# Side-chain requirements of a minibinder for a glyoxalase-like protein

The target was a glyoxalase-like domain-containing protein from Actinomycetes. The site examined consisted mainly of β-strand residues, with hydrophobic and charged side chains lying close together.

Target sequence: MDVELEVVVLPVSDVDRAKQFYEGLGWREDADIVGGADFRIVQLTPPGSSCSISFGTGVTTMAPGSLQGLLLVTKDIEATRAEYVERGAPVSEVFHGPAGRFHPEDPSVRLPGPDPEGRSYQSHAVFSDPDGNGWVLQQITTRLPGR

Starting sequence of the 94-residue minibinder: GLIVEQQLIDARTGEVVARLRVRRDGDRLDAENYVKRDGRFEPSDPRTPEAWALNPYLDDQPDPLDPEKRRPGTTEATATVEGKPYRIRRTQFQ

Computed backbone of the complex, before any changes:
């Protein structure tokens, strides 16, 4: 039985601020729905993604800003970083880490700049949304078969 | 029979542009999404932004599909879908 990851719910403290941040990156508003007194849900979809994010009022019990390790893939990390910075996101400098790691969580082991051999999967940058939810941007230019 | 209908209504023109219908036949629930094209409602992909906006579980109201919680009547919500303003009219039937 096939399943798909459909939506990730982000815990935010200010729905309008979060919406402005992610829409500012060029992510499509699917809908912004206001129900009764304590209900609002916003769904936004990154360009080219089948998975979306949602956030709102009354939609999660997670502490605002507590979600980490969300991953975005791009074919050109330096161009994507530059675009996101231009749009107001506080994206780190591009870095790479020791080979064989998903990405180095400890900033002290990060090596400056993109992977010097241009290898797929090896170049990263990070940013947080206004509440502190954390994203990783990863360059993938060639995928392994079956991915 | 038809137990729930939800309509997506263009806030500026008042035109119903999409709808969801839920029918119960015994223990079965059948949900169908529709979009208006050329004056006619046609079945539509339930994964579009318009269809997602009509998901009956995306509000703070009692579960309209639970026989012990649902109540016949009509309510409204507001929404934007891809930045354009709409009203959502939600009707529960017997």
């Amino acid at each position: 039985m096939d399943v798909e990851l459909e939506v990730v719910v982000l815990p935010v403290s200010d729905v309008d601020r979060a919406k402005q941040f992610y829409e500012g990156l060029g992510w499509r508003e699917d809908a912004d729905i206001v129900g009764g007194a304590d209900f609002r849900i916003v769904q936004l979809t990154p360009p080219g993604s089948s998975c979306s994010i949602s956030f709102g009022t009354g939609v999660t019990t997670m502490a605002p800003g507590s979600l980490q390790g969300l991953l975005l893939v791009t074919k050109d990390i330096e161009a994507t970083r530059a675009e996101y910075v231009e749009r107001g996101a506080p994206v780190s400098e591009v870095f790479h880490g020791p080979a064989g790691r998903f990405h180095p969580e400890d900033p002290s082991v990060r090596l400056p700049g993109p992977d010097p051999e241009g290898r797929s999967y090896q170049s990263h940058a990070v940013f947080s949304d206004p509440d502190g939810n954390g994203w990783v941007l990863q360059q993938i230019t060639t995928r392994l078969p079956g991915r | 029979g038809l137990i729930v209908e939800q309509q997506l209504i263009d806030a500026r023109t008042g035109e119903v542009v999409a709808r969801l219908r839920v029918r119960r036949d015994g223990d079965r629930l059948d949900a169908e999404n529709y979009v208006k094209r050329d004056g006619r409602f046609e079945p539509s992909d339930p994964r579009t932004p318009e269809a997602w906006a009509l998901n009956p579980y995306l509000d703070d109201q009692p579960d309209p599909l639970d026989p012990e919680k649902r109540r016949p009547g009509t309510t409204e919500a507001t929404a934007t879908v891809e930045g354009k303003p709409y009203r959502i009219r939600r009707t529960q039937f017997q």

Every structure and binding outcome described here was computed rather than measured. Each design was compared with its parent sequence, the best obtained up to that point.

## The binder's strand, helix and loops

The first design carried Ala79→His in binder strand 5. The starting binder could not be placed reliably on the target, so the contacts of Ala79 were unknown. The mutant complex was predicted to be looser, and its geometry remained too uncertain to suggest why.

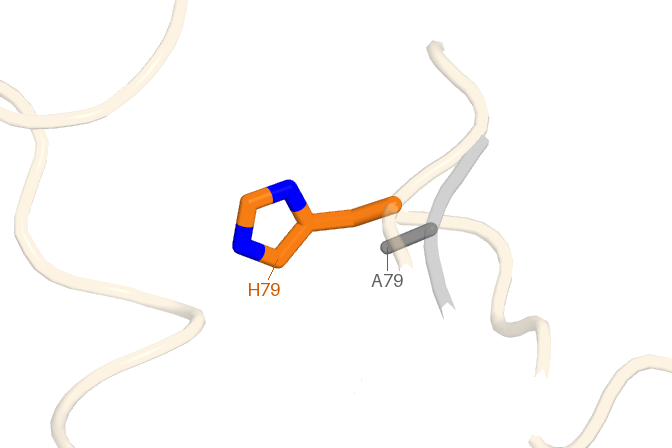
Ala79→His is shown on superposed binders, old side chain gray and new orange, with no target residue (blue elsewhere) near enough to draw. Here and below, any dashes link polar atoms that lie close in one sampled model; the text goes by what most predictions agree on, which may be fewer bonds.

Trp52→Phe reduced an aromatic side chain in binder helix 1, also without known partners. Predicted binding held roughly steady, no dependable placement emerged, and tryptophan was retained.

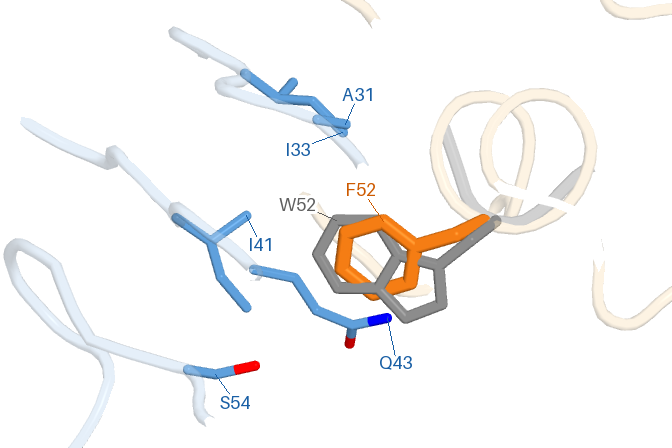
Trp52→Phe is shown with target Ala31, Ile33, Ile41, Gln43 and Ser54.

After Glu82→Trp, in a binder loop, expected affinity was reduced. Neither model was certain enough to explain the decline.

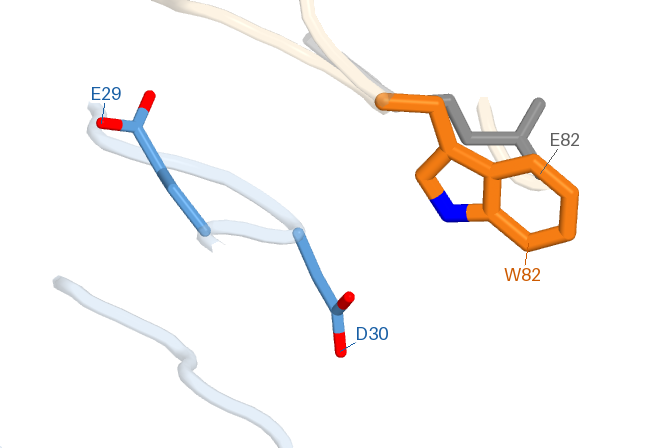
Glu82→Trp is shown on superposed binders beside target Glu29 and Asp30.

Introduced together, the loop mutations Arg47→Asn and Gly83→Arg produced a loss in predicted binding. The interface remained undefined, and neither could be blamed individually.

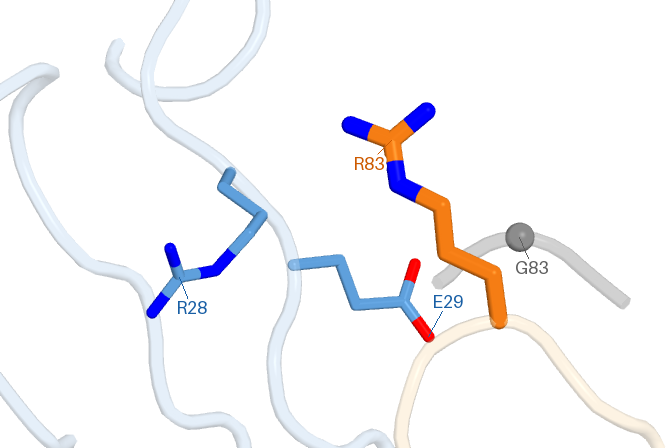
Gly83→Arg is shown with target Arg28 and Glu29.

Pro56→Ile and Asp60→Ala, both in helix 1, greatly stabilized the modelled complex, and this design became the parent sequence. The binder now adopted a well-defined position, with Ile56 against target Ile33, Ile41 and Gln43, and Ala60 against target Phe39. Removing proline may have regularized the helix while isoleucine supplied nonpolar bulk, and removing aspartate may have avoided burying a charge against an aromatic ring. Their contributions were not separated here.

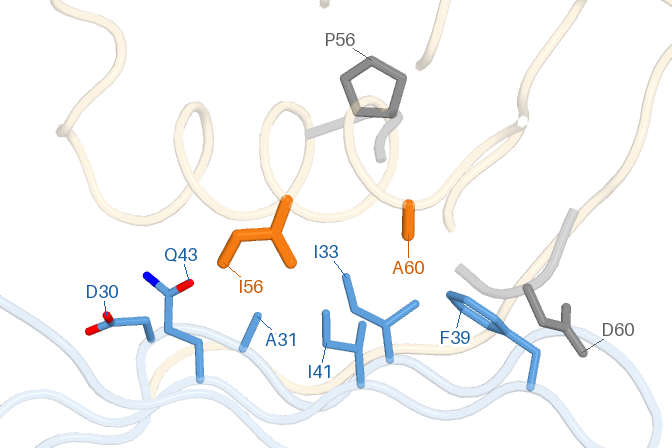
Pro56→Ile and Asp60→Ala are shown on superposed binders with target Ile33, Phe39, Ile41 and Gln43.

## The helix face

Trp52→Lys was combined with Val81→Tyr in strand 5. Trp52 had rested on target Glu6 and Asp30, while Val81 had grazed target Glu29 and Asp30. With both mutations introduced, the computed complex was weaker. Both new residues contacted Asp30, the lysine forming a salt bridge but also approaching target Arg28. Charge repulsion, lost aromatic packing or the bulk of tyrosine could each have contributed.

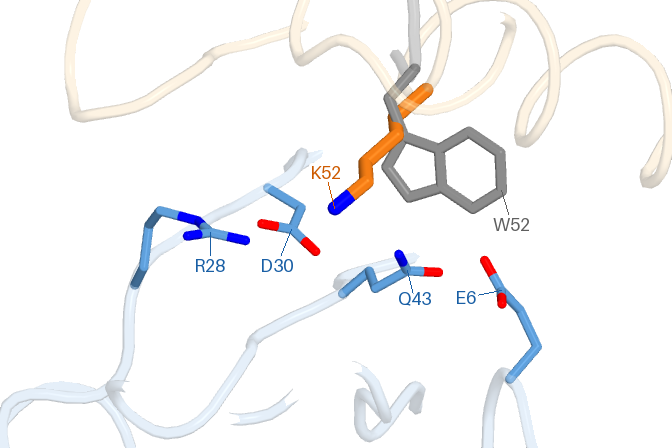
Trp52→Lys is shown with target Glu6, Arg28, Asp30 and Gln43.

Ile56→Asn replaced the side chain lying against target Ile33, Ile41 and Gln43. The resulting complex was predicted to be far looser than that of the parent sequence. Asparagine retained only Ile41, and the backbone pairing of binder Glu82 shifted from target Glu29 to Asp30. A short polar amide probably suited this largely hydrophobic patch poorly.

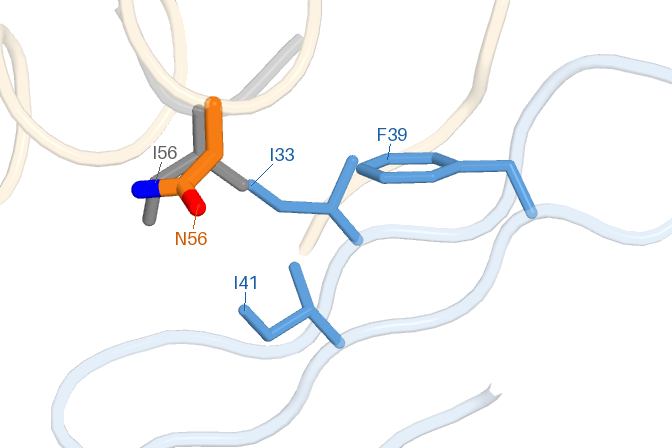
Ile56→Asn is shown on superposed binders with target Ile33, Phe39 and Ile41.

With Ile56→Gln, which put a longer amide at the same position, modelled binding deteriorated sharply. Glutamine reached both target Ile33 and Ile41, suggesting that reach was insufficient without nonpolar character. Burying an amide is costly unless its hydrogen bonds to water are replaced.

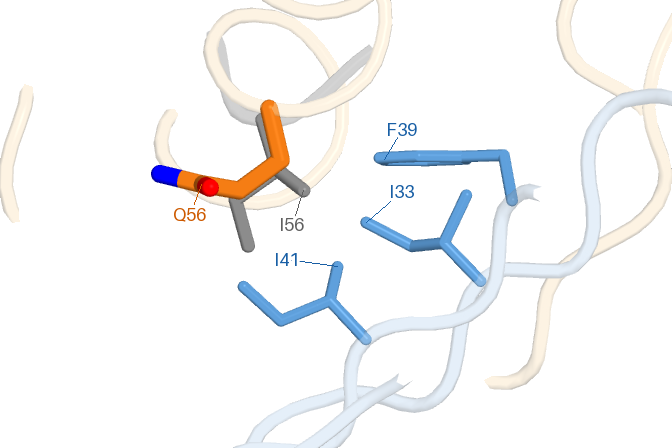
Ile56→Gln is shown on superposed binders with target Ile33, Phe39 and Ile41.

## The paired strands and their surroundings

Thr80→His altered a strand 5 residue that hydrogen-bonded to target Glu29 and paired with the backbone of target Asp32. Predicted affinity was essentially unchanged, and threonine was kept. Histidine lost the Glu29 bond but preserved the backbone pairing, implying that the side-chain bond contributed little.

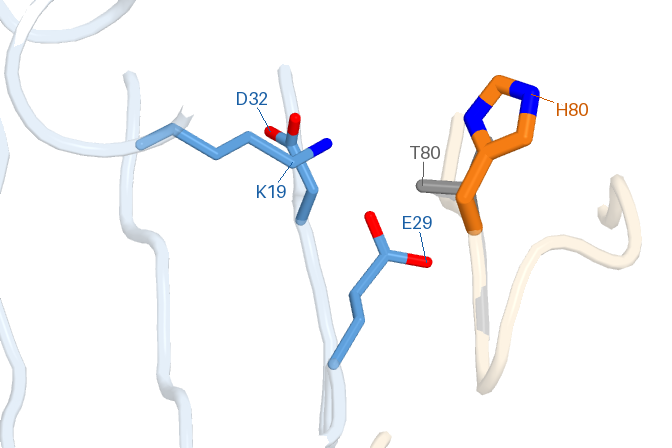
Thr80→His is shown with target Lys19, Glu29 and Asp32.

Ile88→Phe enlarged a strand 6 residue that touched target Ile33. It produced a large loss in computed binding. Phenylalanine still met Ile33, but binder Tyr57 lost its contacts with target Ile33 and Phe39, so the ring may have disturbed the seating of the helix.

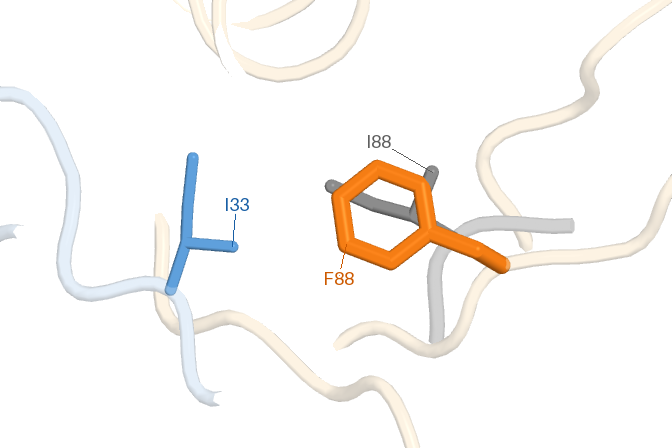
Ile88→Phe is shown with target Ile33.

The next design combined Thr80→His with Ala77→Tyr, at a strand 5 position that had only brushed target Ile33, Val34 and Gly35. The pair destabilized the modelled complex. Tyr77 lay against Val34 and Gly35 and His80 kept its backbone pairing, but binder Ile56 parted from Ile33. Because histidine alone had been neutral, the tyrosine was the likelier cause.

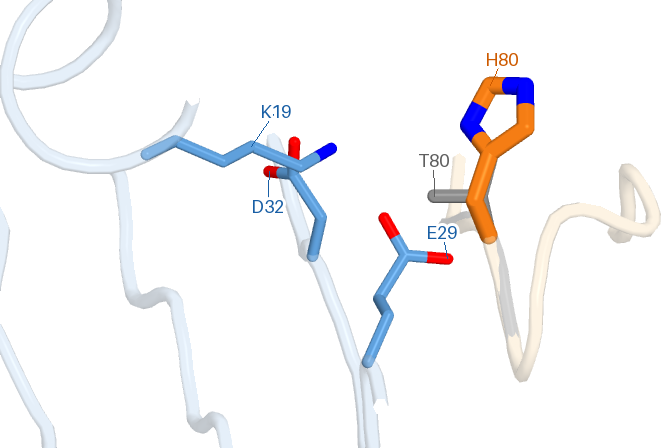
Thr80→His is shown in the double mutant with target Lys19, Glu29 and Asp32.

Val81→Asn was tested with Gly83→Arg. Val81 had lightly touched target Glu29 and Asp30, and the Gly83 backbone had hydrogen-bonded to Glu29. With both introduced, the predicted complex was weaker. Asn81 bonded to the backbone of both target residues and Arg83 kept the existing bond, so the contacts did not explain the loss.

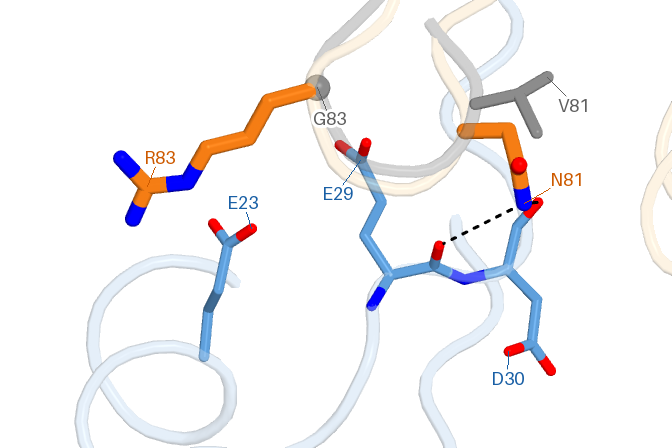
Val81→Asn and Gly83→Arg are shown with target Glu23, Glu29 and Asp30.

## The charged rim and adjoining hydrophobic patch

Arg47→Tyr replaced a loop residue that formed a salt bridge with target Glu6. This complex was expected to be much looser than that of the parent sequence. Tyrosine scarcely reached Glu6, and binder Glu82 lost its packing against target Arg28 and a hydrogen bond to Glu29. The penalty may have reflected this wider disturbance as much as the missing salt bridge.

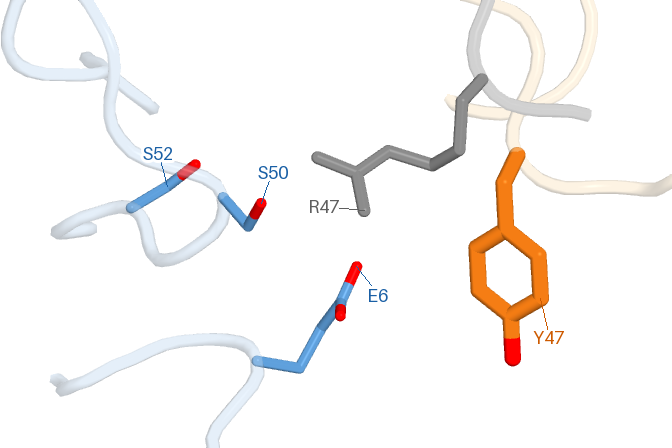
Arg47→Tyr is shown with target Glu6, Ser50 and Ser52.

Ile56→Ala was paired with Glu82→Ile. Ile56 had covered the hydrophobic patch, while Glu82 had formed a salt bridge with target Arg28 and backbone bonds with Glu29. Predicted binding deteriorated. Ala56 made only glancing contact with the patch, and Ile82 lay against target Arg28 and Asp30, pairing with the latter's backbone. Reduced packing and the lost charge pair were both plausible causes.

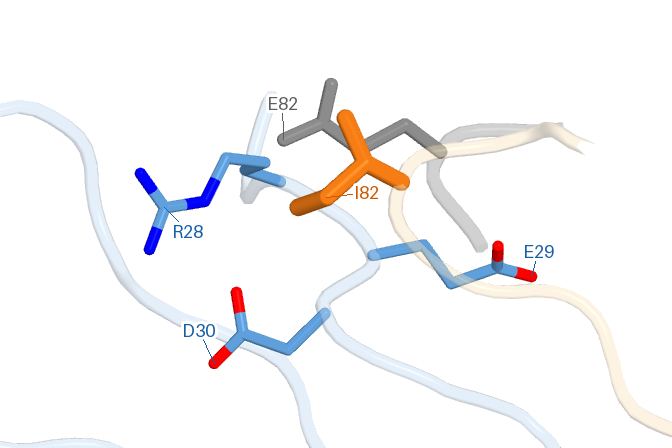
Glu82→Ile is shown with target Arg28, Glu29 and Asp30.

Ala60→Leu and Val81→Leu enlarged residues that had respectively contacted target Phe39 and skirted Glu29 and Asp30. Computed affinity was greatly reduced. Leu60 still touched Phe39 and Leu81 reached target Ala31, but binder Ile56 lost target Ile41 and Gln43. Added bulk at either position may have propped the helix away from the surface.

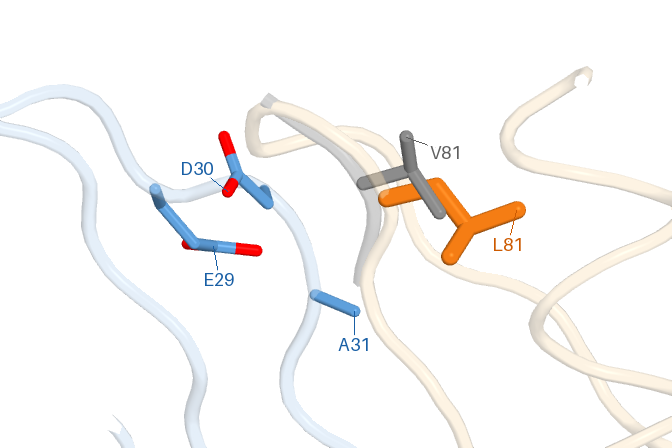
Val81→Leu is shown with target Glu29, Asp30 and Ala31.

Thr78→Phe and Thr80→Lys changed strand 5 residues paired with the backbones of target Val34 and Asp32, respectively; Thr80 also bonded to Glu29. Together they produced a gain in predicted binding and were carried forward. Both backbone pairings persisted, while Lys80 gave up the Glu29 hydrogen bond and approached the like-charged target Lys19. These contacts did not account for the gain, and neither mutation could be credited alone.

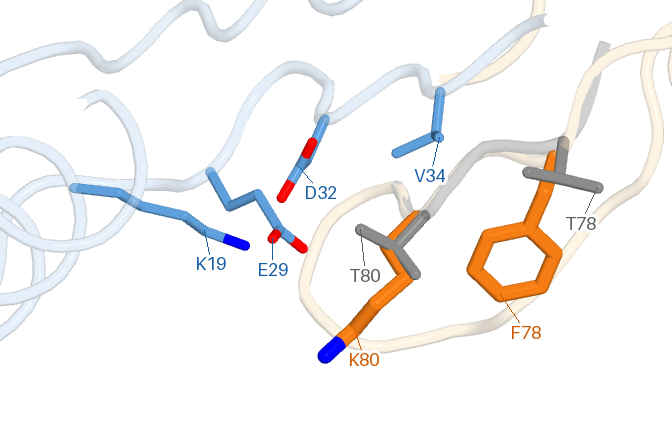
Thr78→Phe and Thr80→Lys are shown with target Lys19, Glu29, Asp32 and Val34.

Trp52→Arg replaced a helix residue that, in this parent sequence, rested on target Asp30. It stabilized the modelled complex and was retained. Arg52 formed a salt bridge with Asp30 despite the nearby target Arg28, and binder Ile56 gained contact with Asp30, while binder Arg47 lost its bridge to Glu6. The new charge pair and closer helix packing may have outweighed that loss. Lysine had made the same bridge in a poorer design that also carried Val81→Tyr, so the bridge alone did not guarantee improvement.

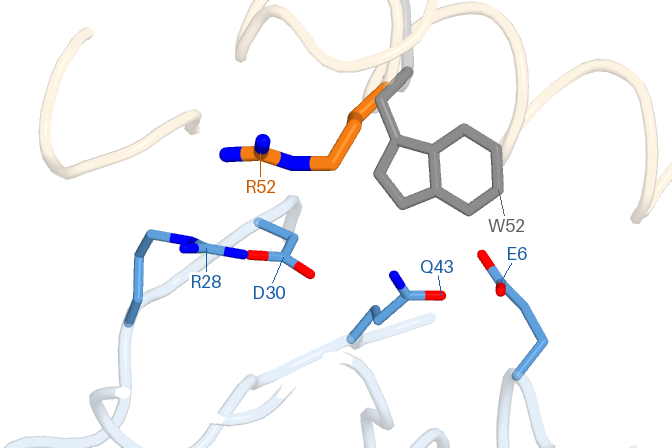
Trp52→Arg is shown with target Glu6, Arg28, Asp30 and Gln43.

## The interface as a whole

The best design combined Trp52→Arg, Pro56→Ile, Asp60→Ala, Thr78→Phe and Thr80→Lys. It was predicted to bind far better than the starting sequence, through a confidently modelled interface.

Final sequence: GLIVEQQLIDARTGEVVARLRVRRDGDRLDAENYVKRDGRFEPSDPRTPEARALNIYLDAQPDPLDPEKRRPGTTEAFAKVEGKPYRIRRTQFQ

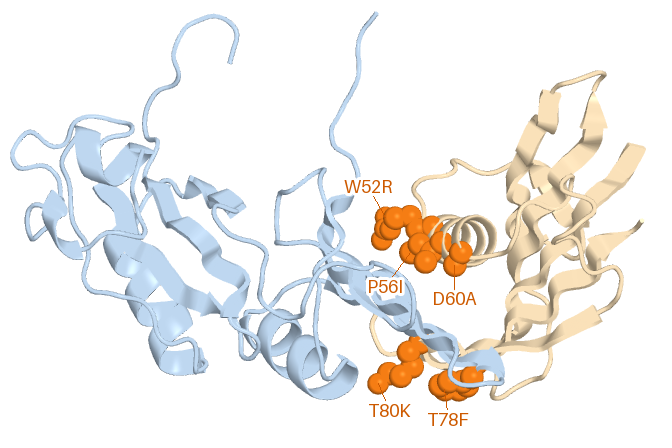
The final complex is shown with the target pale blue, the binder pale orange and the mutated side chains as orange spheres.

The predictions favored a binder that covered target Ile33, Phe39 and Ile41 with closely fitted, largely nonpolar side chains: isoleucine at 56 and 88, tyrosine at 57, and alanine at 60 and 79. Alongside these, binder positions 78, 80 and 82 paired through their backbones with target Val34, Asp32 and Glu29, and positions 78 and 80 accepted larger side chains. At the rim, the models favored arginine at 52 facing target Asp30, with binder Arg47, Glu82 and Gly83 left in place.

The clearest predicted liabilities were polar amides at 56 and aromatic replacements at 47 and 88. Added bulk at 60, 77 and 81 also appeared best avoided, although that evidence came only from paired mutations.